The target was a DUF2087 domain-containing protein from Streptomyces.

Target sequence: MLWRFSEGEGEMTEKPLTHKQALAAVIQALGGTWDTERAVLALRVAGYRPADDEAAGKEARRNLRELAQDGVIVRPDPDQAVYRPA

Starting nanobody, numbered sequentially along the chain: QVQLQESGGGLVQPGGSLRLSCIASGRGFSRYAVGWFRQVPGKERTFVSGIPASDDSAYYVNSVKGRFTISRDRAKNTVYLQMNSLKPEDTAVYYCAAFRVQLLLVYWGQGTQVTVSS

Backbone model:
């Protein structure tokens, strides 16, 4: 007798990306130069919506910094909050 | 899986209007976010406007807000970019792209030229 998998089991194995993971994926797919404004727009188009514009900016800045700490992106000029794929 | 075709580009005078279309074929277009991008030779392709997969919320770069309107007709698998009050700096090849970041999928159209010149 074979066990039947439900839709719930399929959904449990397909996790949504975190905001950080989604941003990394979009940066890798699109390449180029990234700042806070570009990151906010990319996440919103991808369906990730912070409560308001201030929260969106803060989350984007945090995600960009963390991705740079992880080595996924680089910040070529430490005086500019501008990033590129590593 | 998804093929995109842009149309509606052309030559227009400053202050003029154009409507771009991005027509999708293939399955599951409704599950994709869609963006319009533009590229001037020798420069990076840059974001213009986009619509998420789940609703019709419209997002724009500041340089086009109030002049451009993105919309989606889900029955026709088509996304439009209505471009009004066109300026010479809007001259570029315009591309549409469909995104499913959860699956790391991005599909691009072939592009349509928009030229704004007096």
């Amino acid at each position: 007798m074979l066990w039947r998998f439900s839709e719930g089991e399929g959904e449990m194995t397909e996790k949504p990306l975190t905001h950080k993971q989604a941003l990394a994926a979009v940066i890798q797919a699109l390449g180029g130069t990234w700042d806070t404004e570009r990151a906010v727009l990319a996440l919103r188009v991808a369906g990730y919506r912070p409560a308001d514009d201030e929260a969106a900016g803060k989350e984007a800045r945090r995600n960009l910094r963390e991705l740079a700490q992880d080595g996924v992106i680089v910040r070529p000029d430490p005086d500019q909050a501008v990033y590129r794929p590593a | 899986q998804v093929q995109l075709q842009e149309s509606g580009g052309g030559l227009v005078q400053p202050g003029g209007s154009l409507r771009l279309s991005c027509i999708a074929s293939g399955r599951g277009f409704s599950r994709y976010a869609v963006g319009w991008f533009r590229q001037v030779p020798g420069k990076e392709r840059t974001f213009v406007s986009g619509i998420p997969a789940s609703d019709d919320s419209a997002y724009y770069v500041n340089s086009v807000k109030g002049r451009f309107t993105i919309s989606r007709d889900r029955a026709k698998n088509t996304v439009y970019l209505q471009m009004n009050s066109l300026k010479p700096e809007d001259t570029a090849v315009y591309y549409c792209a469909a995104f499913r970041v959860q699956l790391l999928l991005v599909y691009w159209g072939q592009g349509t030229q928009v030229t704004v010149s007096s």

All structures and binding effects described here were inferred by computation, and none was observed in an experiment.

## Mutant 1: positions 33, 51 and 104

Three edits came together: A to S at position 33 in CDR1, I to S at position 51 in CDR2, and L to A at position 104 in CDR3. A33 had rested against target V45, I51 had only grazed it, and L104 had lain on target A25.

The combination was predicted to be beneficial and became the parent. S33 kept the packing and added a hydrogen bond to the backbone of V45, while S51 and A104 made much the same contacts as their predecessors. Binder V106 gained target L30, and binder P52 lost V45. A small hydroxyl reaching a backbone group was a plausible source of the gain, but no edit was tested alone.

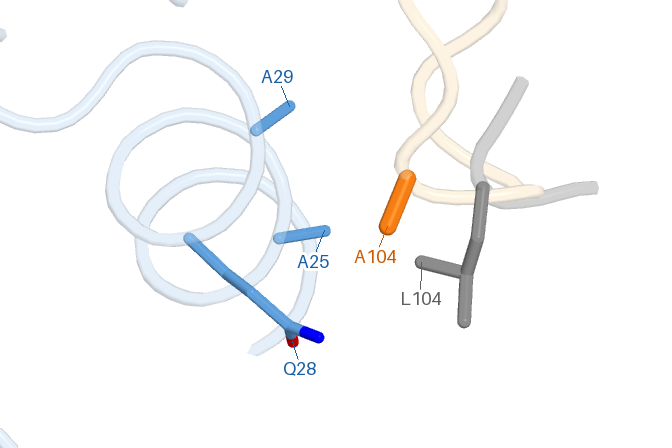
L to A at position 104 near target A25, Q28 and A29, with the old side chain gray, the new one orange and target residues blue. Only one of the repeated predictions is pictured each time, with dashes for its possible hydrogen bonds; the discussion ignores those that don't recur across predictions.

## Mutant 2: position 50

The edit was G to L at position 50 in CDR2, where glycine had made only marginal contact with target V45.

It was predicted to be strongly deleterious, and the parent stayed. The complex could not be modelled with confidence, so there were no reliable new contacts to read. Leucine's long, branched side chain may not have fitted the space beside the target helix.

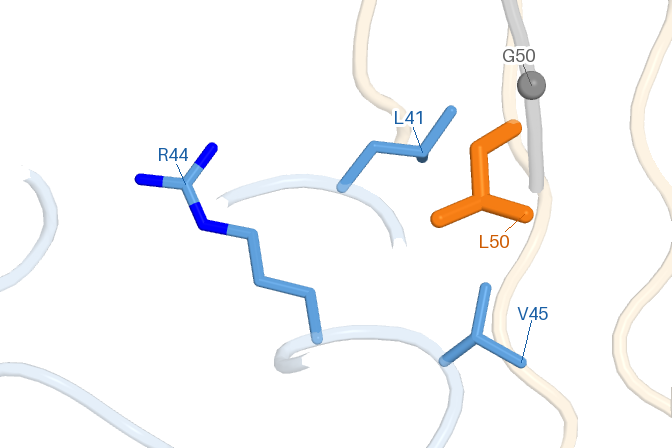
G to L at position 50, with target L41, R44 and V45.

## Mutant 3: position 99

In CDR3, the edit was F to M at position 99. The phenylalanine ring had pressed against target V45 and A46.

This change was predicted to be beneficial, making the mutant the new parent. M99 lay against target V26 instead. Methionine is hydrophobic but slimmer and more flexible than phenylalanine, which probably let it settle more comfortably between the target's helices.

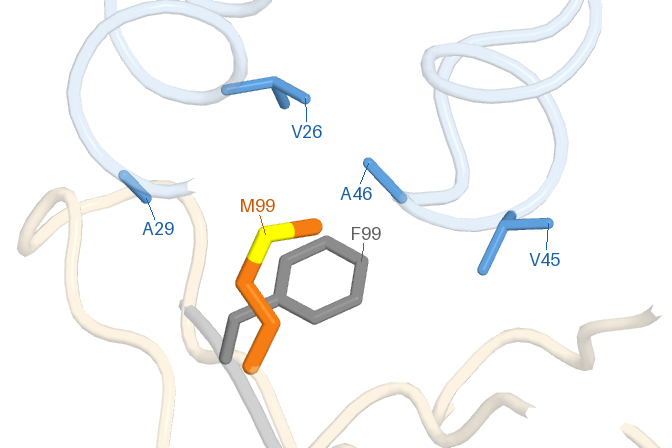
F to M at position 99, with target V26, A29, V45 and A46.

## Mutant 4: position 103

Next came L to Y at position 103, a CDR3 site where leucine had touched target W3.

The predicted effect was neutral, so leucine was kept. Y103 found no lasting partner on the target. Since the W3 contact disappeared without apparent cost, it probably contributed little.

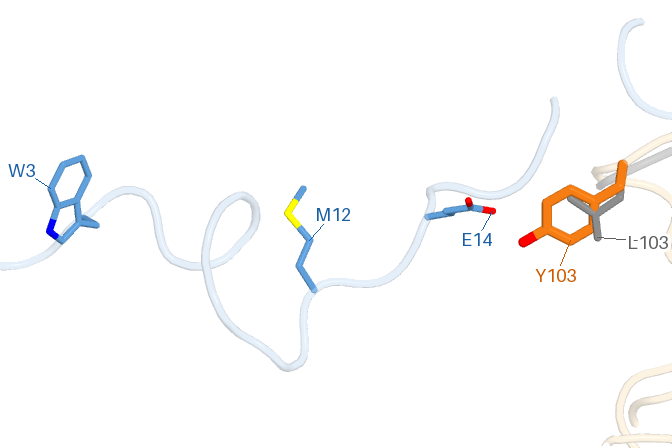
L to Y at position 103, with target W3, M12 and E14.

## Mutant 5: position 51

The edit was S to T at position 51, whose serine had scarcely reached target V45.

Threonine was predicted to be neutral and was not adopted. It remained just as peripheral, although binder M99 picked up target L30. The extra methyl group apparently had little to pack against.

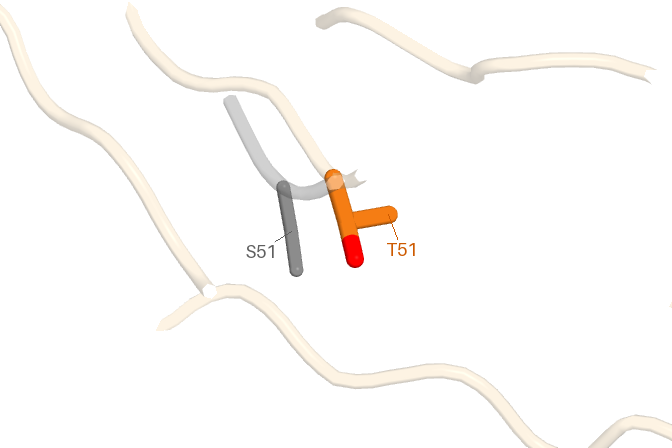
S to T at position 51, with no target residue close enough to be drawn.

## Mutant 6: position 102

In CDR3, the edit was Q to V at position 102. Glutamine had leaned on L17, in a target loop.

The parent remained in place, as the edit was predicted to be neutral. V102 touched target W3 and R4 as well as L17, and binder M99 again reached target L30. Additional contacts did not amount to a better design, perhaps because the target's N-terminal segment offered only loose support.

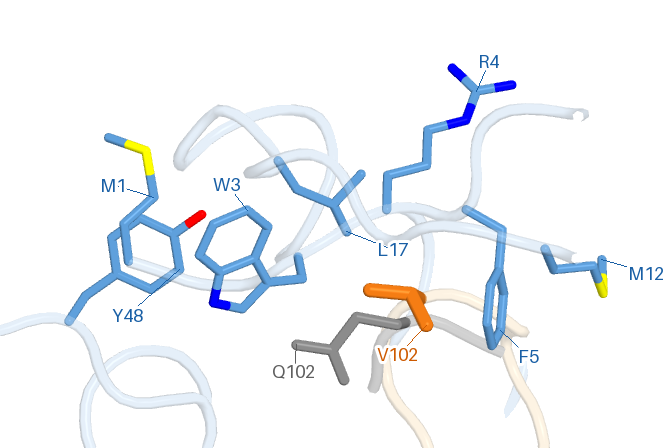
Q to V at position 102, with nearby target residues including W3, R4 and L17.

## Mutant 7: position 59

This mutant carried Y to V at position 59 in CDR2, where tyrosine had covered target R44 and V45.

The swap was predicted to be neutral and was set aside. V59 retained both contacts and added target L41. Binder P52 gained target G47 and binder M99 gained L30, while binder S33 lost its packing on V45. An aromatic ring thus seemed dispensable here, with a smaller hydrophobic group serving about as well.

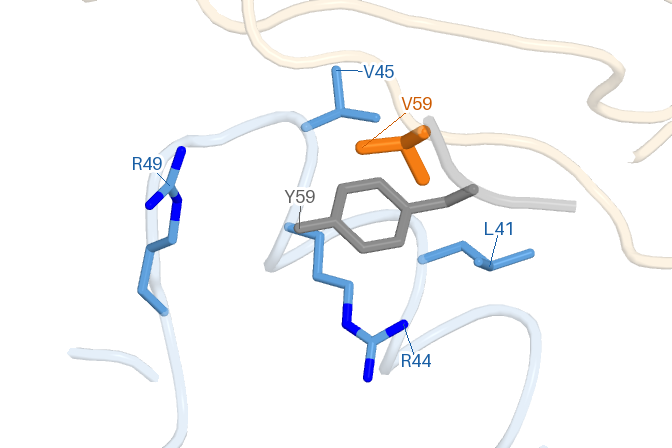
Y to V at position 59, with target L41, R44, V45 and R49.

## Mutant 8: positions 33, 50 and 104

The edits were S to T at position 33, G to S at position 50 and A to P at position 104. S33 had packed on target V45 and hydrogen-bonded to its backbone, G50 had brushed V45, and A104 had touched target A25 and Q28.

Together they were predicted to be strongly deleterious and were discarded. No dependable binding arrangement emerged. Threonine might have crowded V45, serine might have buried an unpaired hydroxyl, or proline might have distorted CDR3, but these possibilities could not be separated.

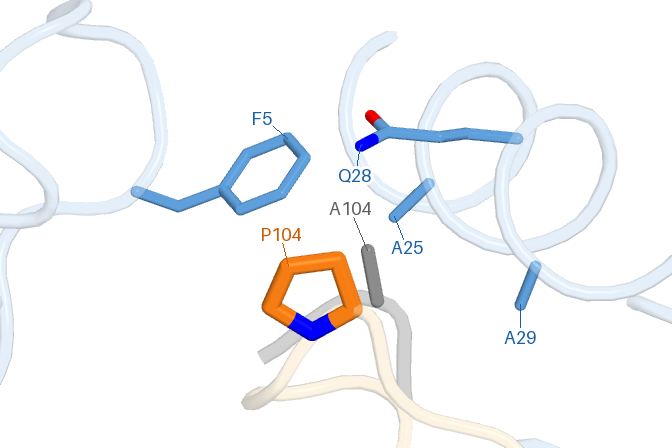
A to P at position 104, laid onto the parent's pose, with target F5, A25, Q28 and A29.

## Mutant 9: position 102

The edit Q to E at position 102 placed a negative charge where glutamine had contacted target L17.

A neutral effect was predicted, leaving the parent unchanged. E102 kept L17 and hydrogen-bonded to target Y48, but it also lay against the like-charged target E14. Binder S33 lost its hydrogen bond to the V45 backbone. The gains and losses may have roughly cancelled.

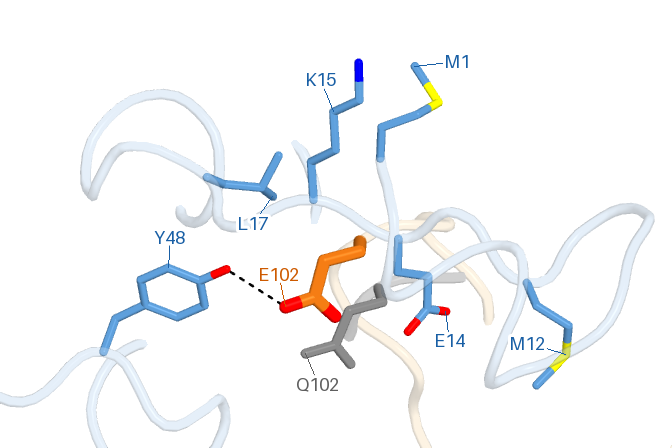
Q to E at position 102, with nearby target residues including E14, L17 and Y48.

## Mutant 10: position 50

The edit was G to P at position 50. With no side chain, glycine had hardly met target V45.

Proline was predicted to be beneficial, and this mutant took over as parent. P50 packed against target L41 and V45. In the binder framework, E44 gained a salt bridge with target R38, and F47 gained packing on target L30 and R38, although binder Y59 lost V45. The compact, nonpolar ring probably filled a shallow space that could not accommodate leucine, and it may also have stiffened the backbone.

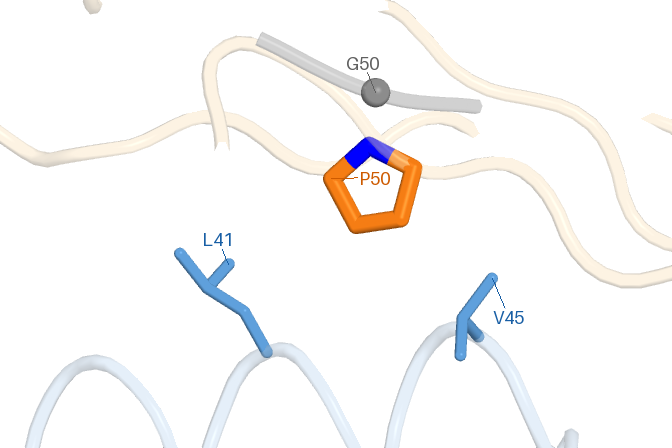
G to P at position 50, with target L41 and V45.

## Mutant 11: positions 102, 103 and 104

Three adjacent CDR3 residues changed: Q to W at position 102, L to N at position 103 and A to H at position 104. In this parent, Q102 had touched target E14 and L17, L103 had lacked a stable partner, and A104 had sat on target A25 and Q28.

The set was predicted to be highly deleterious and was dropped. The old contacts at these sites survived, while W102 added target R4, N103 hydrogen-bonded to the backbone of target L2, and H104 hydrogen-bonded to Q28. Elsewhere, binder M99 moved from target V26 to V45, binder V61 lost target E37, and binder K65 lost its salt bridge with target D53. The bulkier loop may have gained peripheral contacts at the expense of overall fit, though no single edit could be blamed.

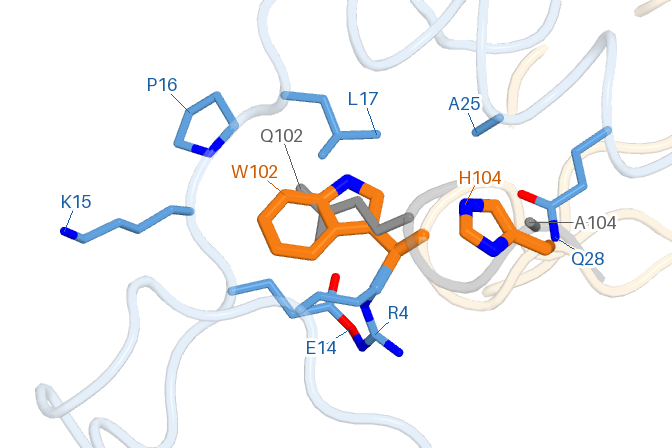
Q to W at position 102 and A to H at position 104, with target residues including R4, E14, L17, A25 and Q28.

## Mutant 12: position 102

Q to E at position 102 was tried again, now in the parent containing P50, where glutamine had touched target E14 and L17.

Once more the edit was predicted to be neutral, and glutamine stayed. E102 held on to L17 but no longer contacted E14. The site was probably open enough for the carboxylate to avoid its like-charged neighbour.

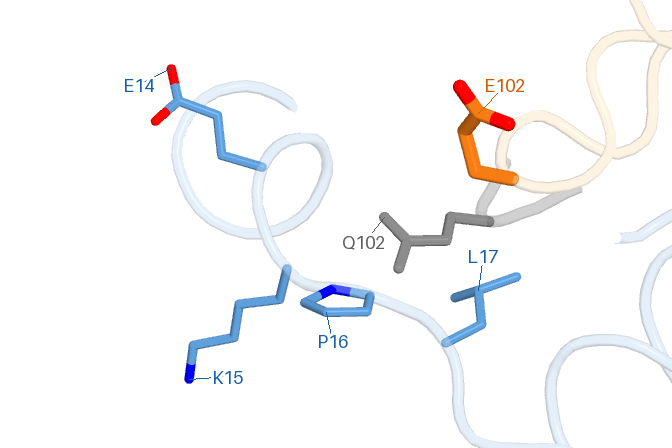
Q to E at position 102, with target E14, K15, P16 and L17.

## Mutant 13: position 101

In CDR3, the edit was V to Q at position 101. Valine had nestled against target V26 and A46.

The prediction was strongly deleterious, so valine was retained. Q101 kept A46 and hydrogen-bonded to the backbone of target V45, but lost V26. Binder P52 and M99 gained contact with V45, whereas binder S33 lost its packing there and binder V106 lost target L30. A hydrogen bond apparently could not compensate for putting a longer, polar side chain into a hydrophobic patch.

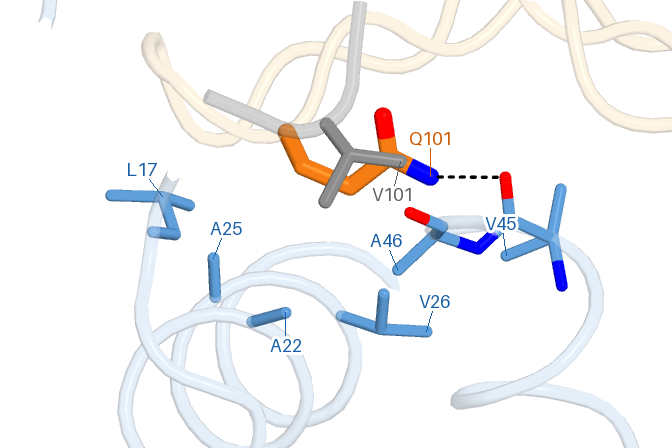
V to Q at position 101, with target residues including A22, V26, V45 and A46.

## Mutant 14: positions 53, 55 and 102

This mutant combined A to M at position 53 and D to Q at position 55, both in CDR2, with Q to H at position 102. A53 had skimmed target V45, D55 had formed a salt bridge with target R49, and Q102 had touched target E14 and L17.

The trio was predicted to be very deleterious and was not carried forward. The binder shifted on the target, with M53 making no consistent contact and Q55 barely reaching R49. H102 kept the old packing and added hydrogen bonds to E14 and the backbone of target K15. Binder Y59 gained target L41, but binder S33 lost both interactions with V45, and binder P52 lost target G47. Removing the salt bridge was a plausible cause, although that edit was never isolated.

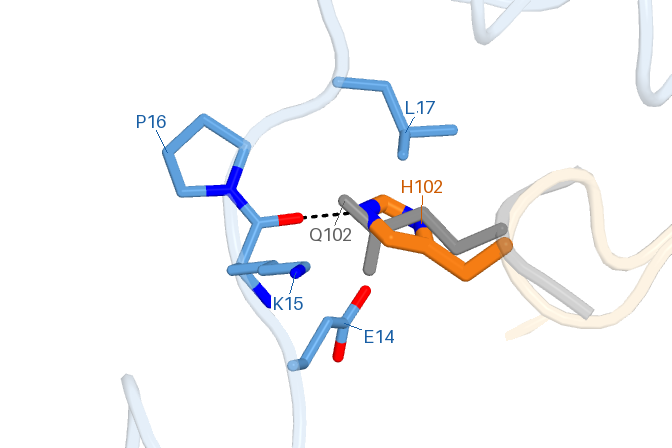
Q to H at position 102, with target E14, K15, P16 and L17.

## Mutant 15: position 33

The edit was S to Y at position 33, where serine had both packed on target V45 and hydrogen-bonded to its backbone.

Tyrosine was predicted to be strongly deleterious, and the parent stood. Y33 still touched V45, but the hydrogen bond vanished and the binder moved. Binder F47, P52 and V61 lost target A42, G47 and E37, respectively, while binder Y59 gained target L41. The large ring probably pushed the surfaces out of register at a site that had accommodated alanine and serine.

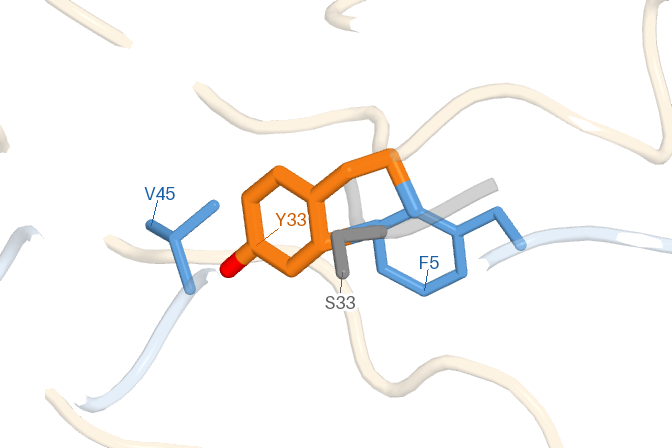
S to Y at position 33, with target F5 and V45.

## Mutant 16: position 52

In CDR2, the edit was P to Y at position 52. Proline had lain against G47, in a target loop.

This edit was predicted to be deleterious and was rejected. Y52 made no persistent target contact, binder S33 lost its packing on target V45, and the salt bridge between binder K65 and target D53 disappeared. Proline may have both fitted closely against the glycine and helped to hold CDR2 in shape.

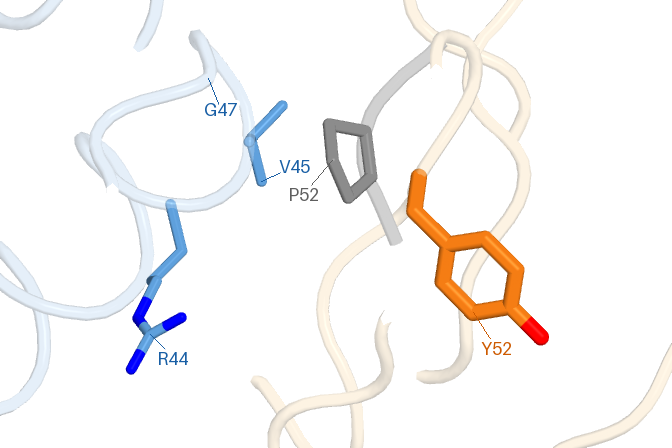
P to Y at position 52, with target R44, V45 and G47.

## Mutant 17: position 31

The edit was R to K at position 31 in CDR1, where arginine had no regular contact with the target.

The exchange was predicted to be neutral, and arginine remained. K31 did not engage the target either, as might be expected for a charge-preserving edit outside the interface.

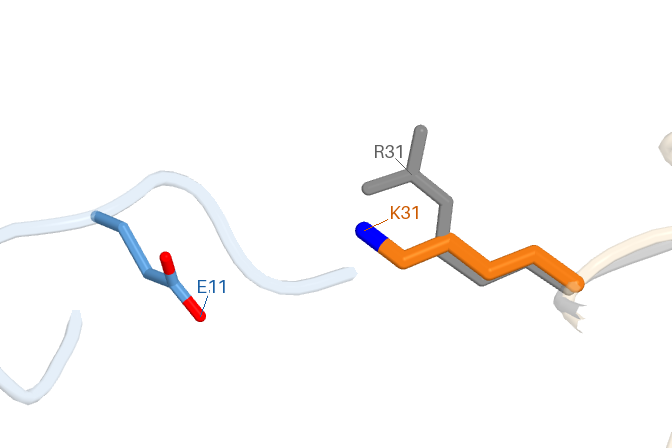
R to K at position 31, with target E11.

## What the predictions favored

Mutant 10 was the best design overall, with a confidently modelled interface and a large predicted improvement over the start. It carried S33, P50, S51, M99 and A104 in place of the original residues.

Final sequence: QVQLQESGGGLVQPGGSLRLSCIASGRGFSRYSVGWFRQVPGKERTFVSPSPASDDSAYYVNSVKGRFTISRDRAKNTVYLQMNSLKPEDTAVYYCAAMRVQLALVYWGQGTQVTVSS

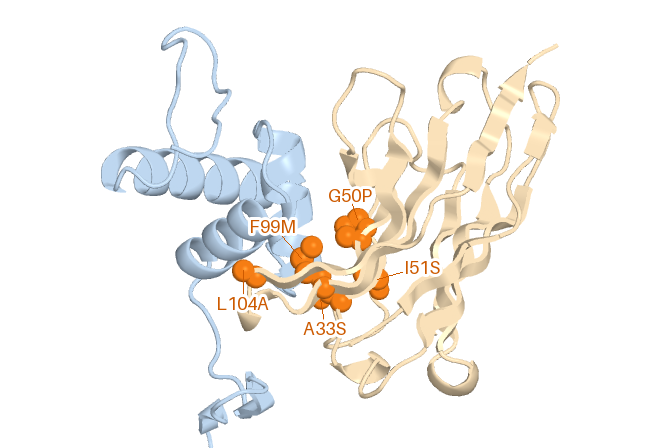
The final complex, with the target pale blue, the binder pale orange and the side chains that differ from the start shown as orange spheres.

The predictions favored close, nonpolar packing on the target's helices. Binder M99 and V101 covered target V26, with flexible methionine preferred to phenylalanine at 99 and valine to glutamine at 101. Binder F37, F47, M99, V106 and W108 gathered around target L30. Near target V45, compact residues did best: serine at binder position 33 to reach the backbone, proline at 50 against target L41 and V45, and proline at 52 against target G47.

Polar contacts surrounded this core. Binder E44, D55 and K65 formed salt bridges with target R38, R49 and D53, respectively, and binder N62 hydrogen-bonded to target E37. These pairings seemed worth preserving, though none was tested by a single edit. Binder positions 31, 51, 59, 102 and 103 tolerated the single edits tried, without predicted gain.

The predictions argued against bulky side chains at binder positions 33, 50 and 52, against a long polar one at 101, and against gaining peripheral hydrogen bonds at the cost of the central packing.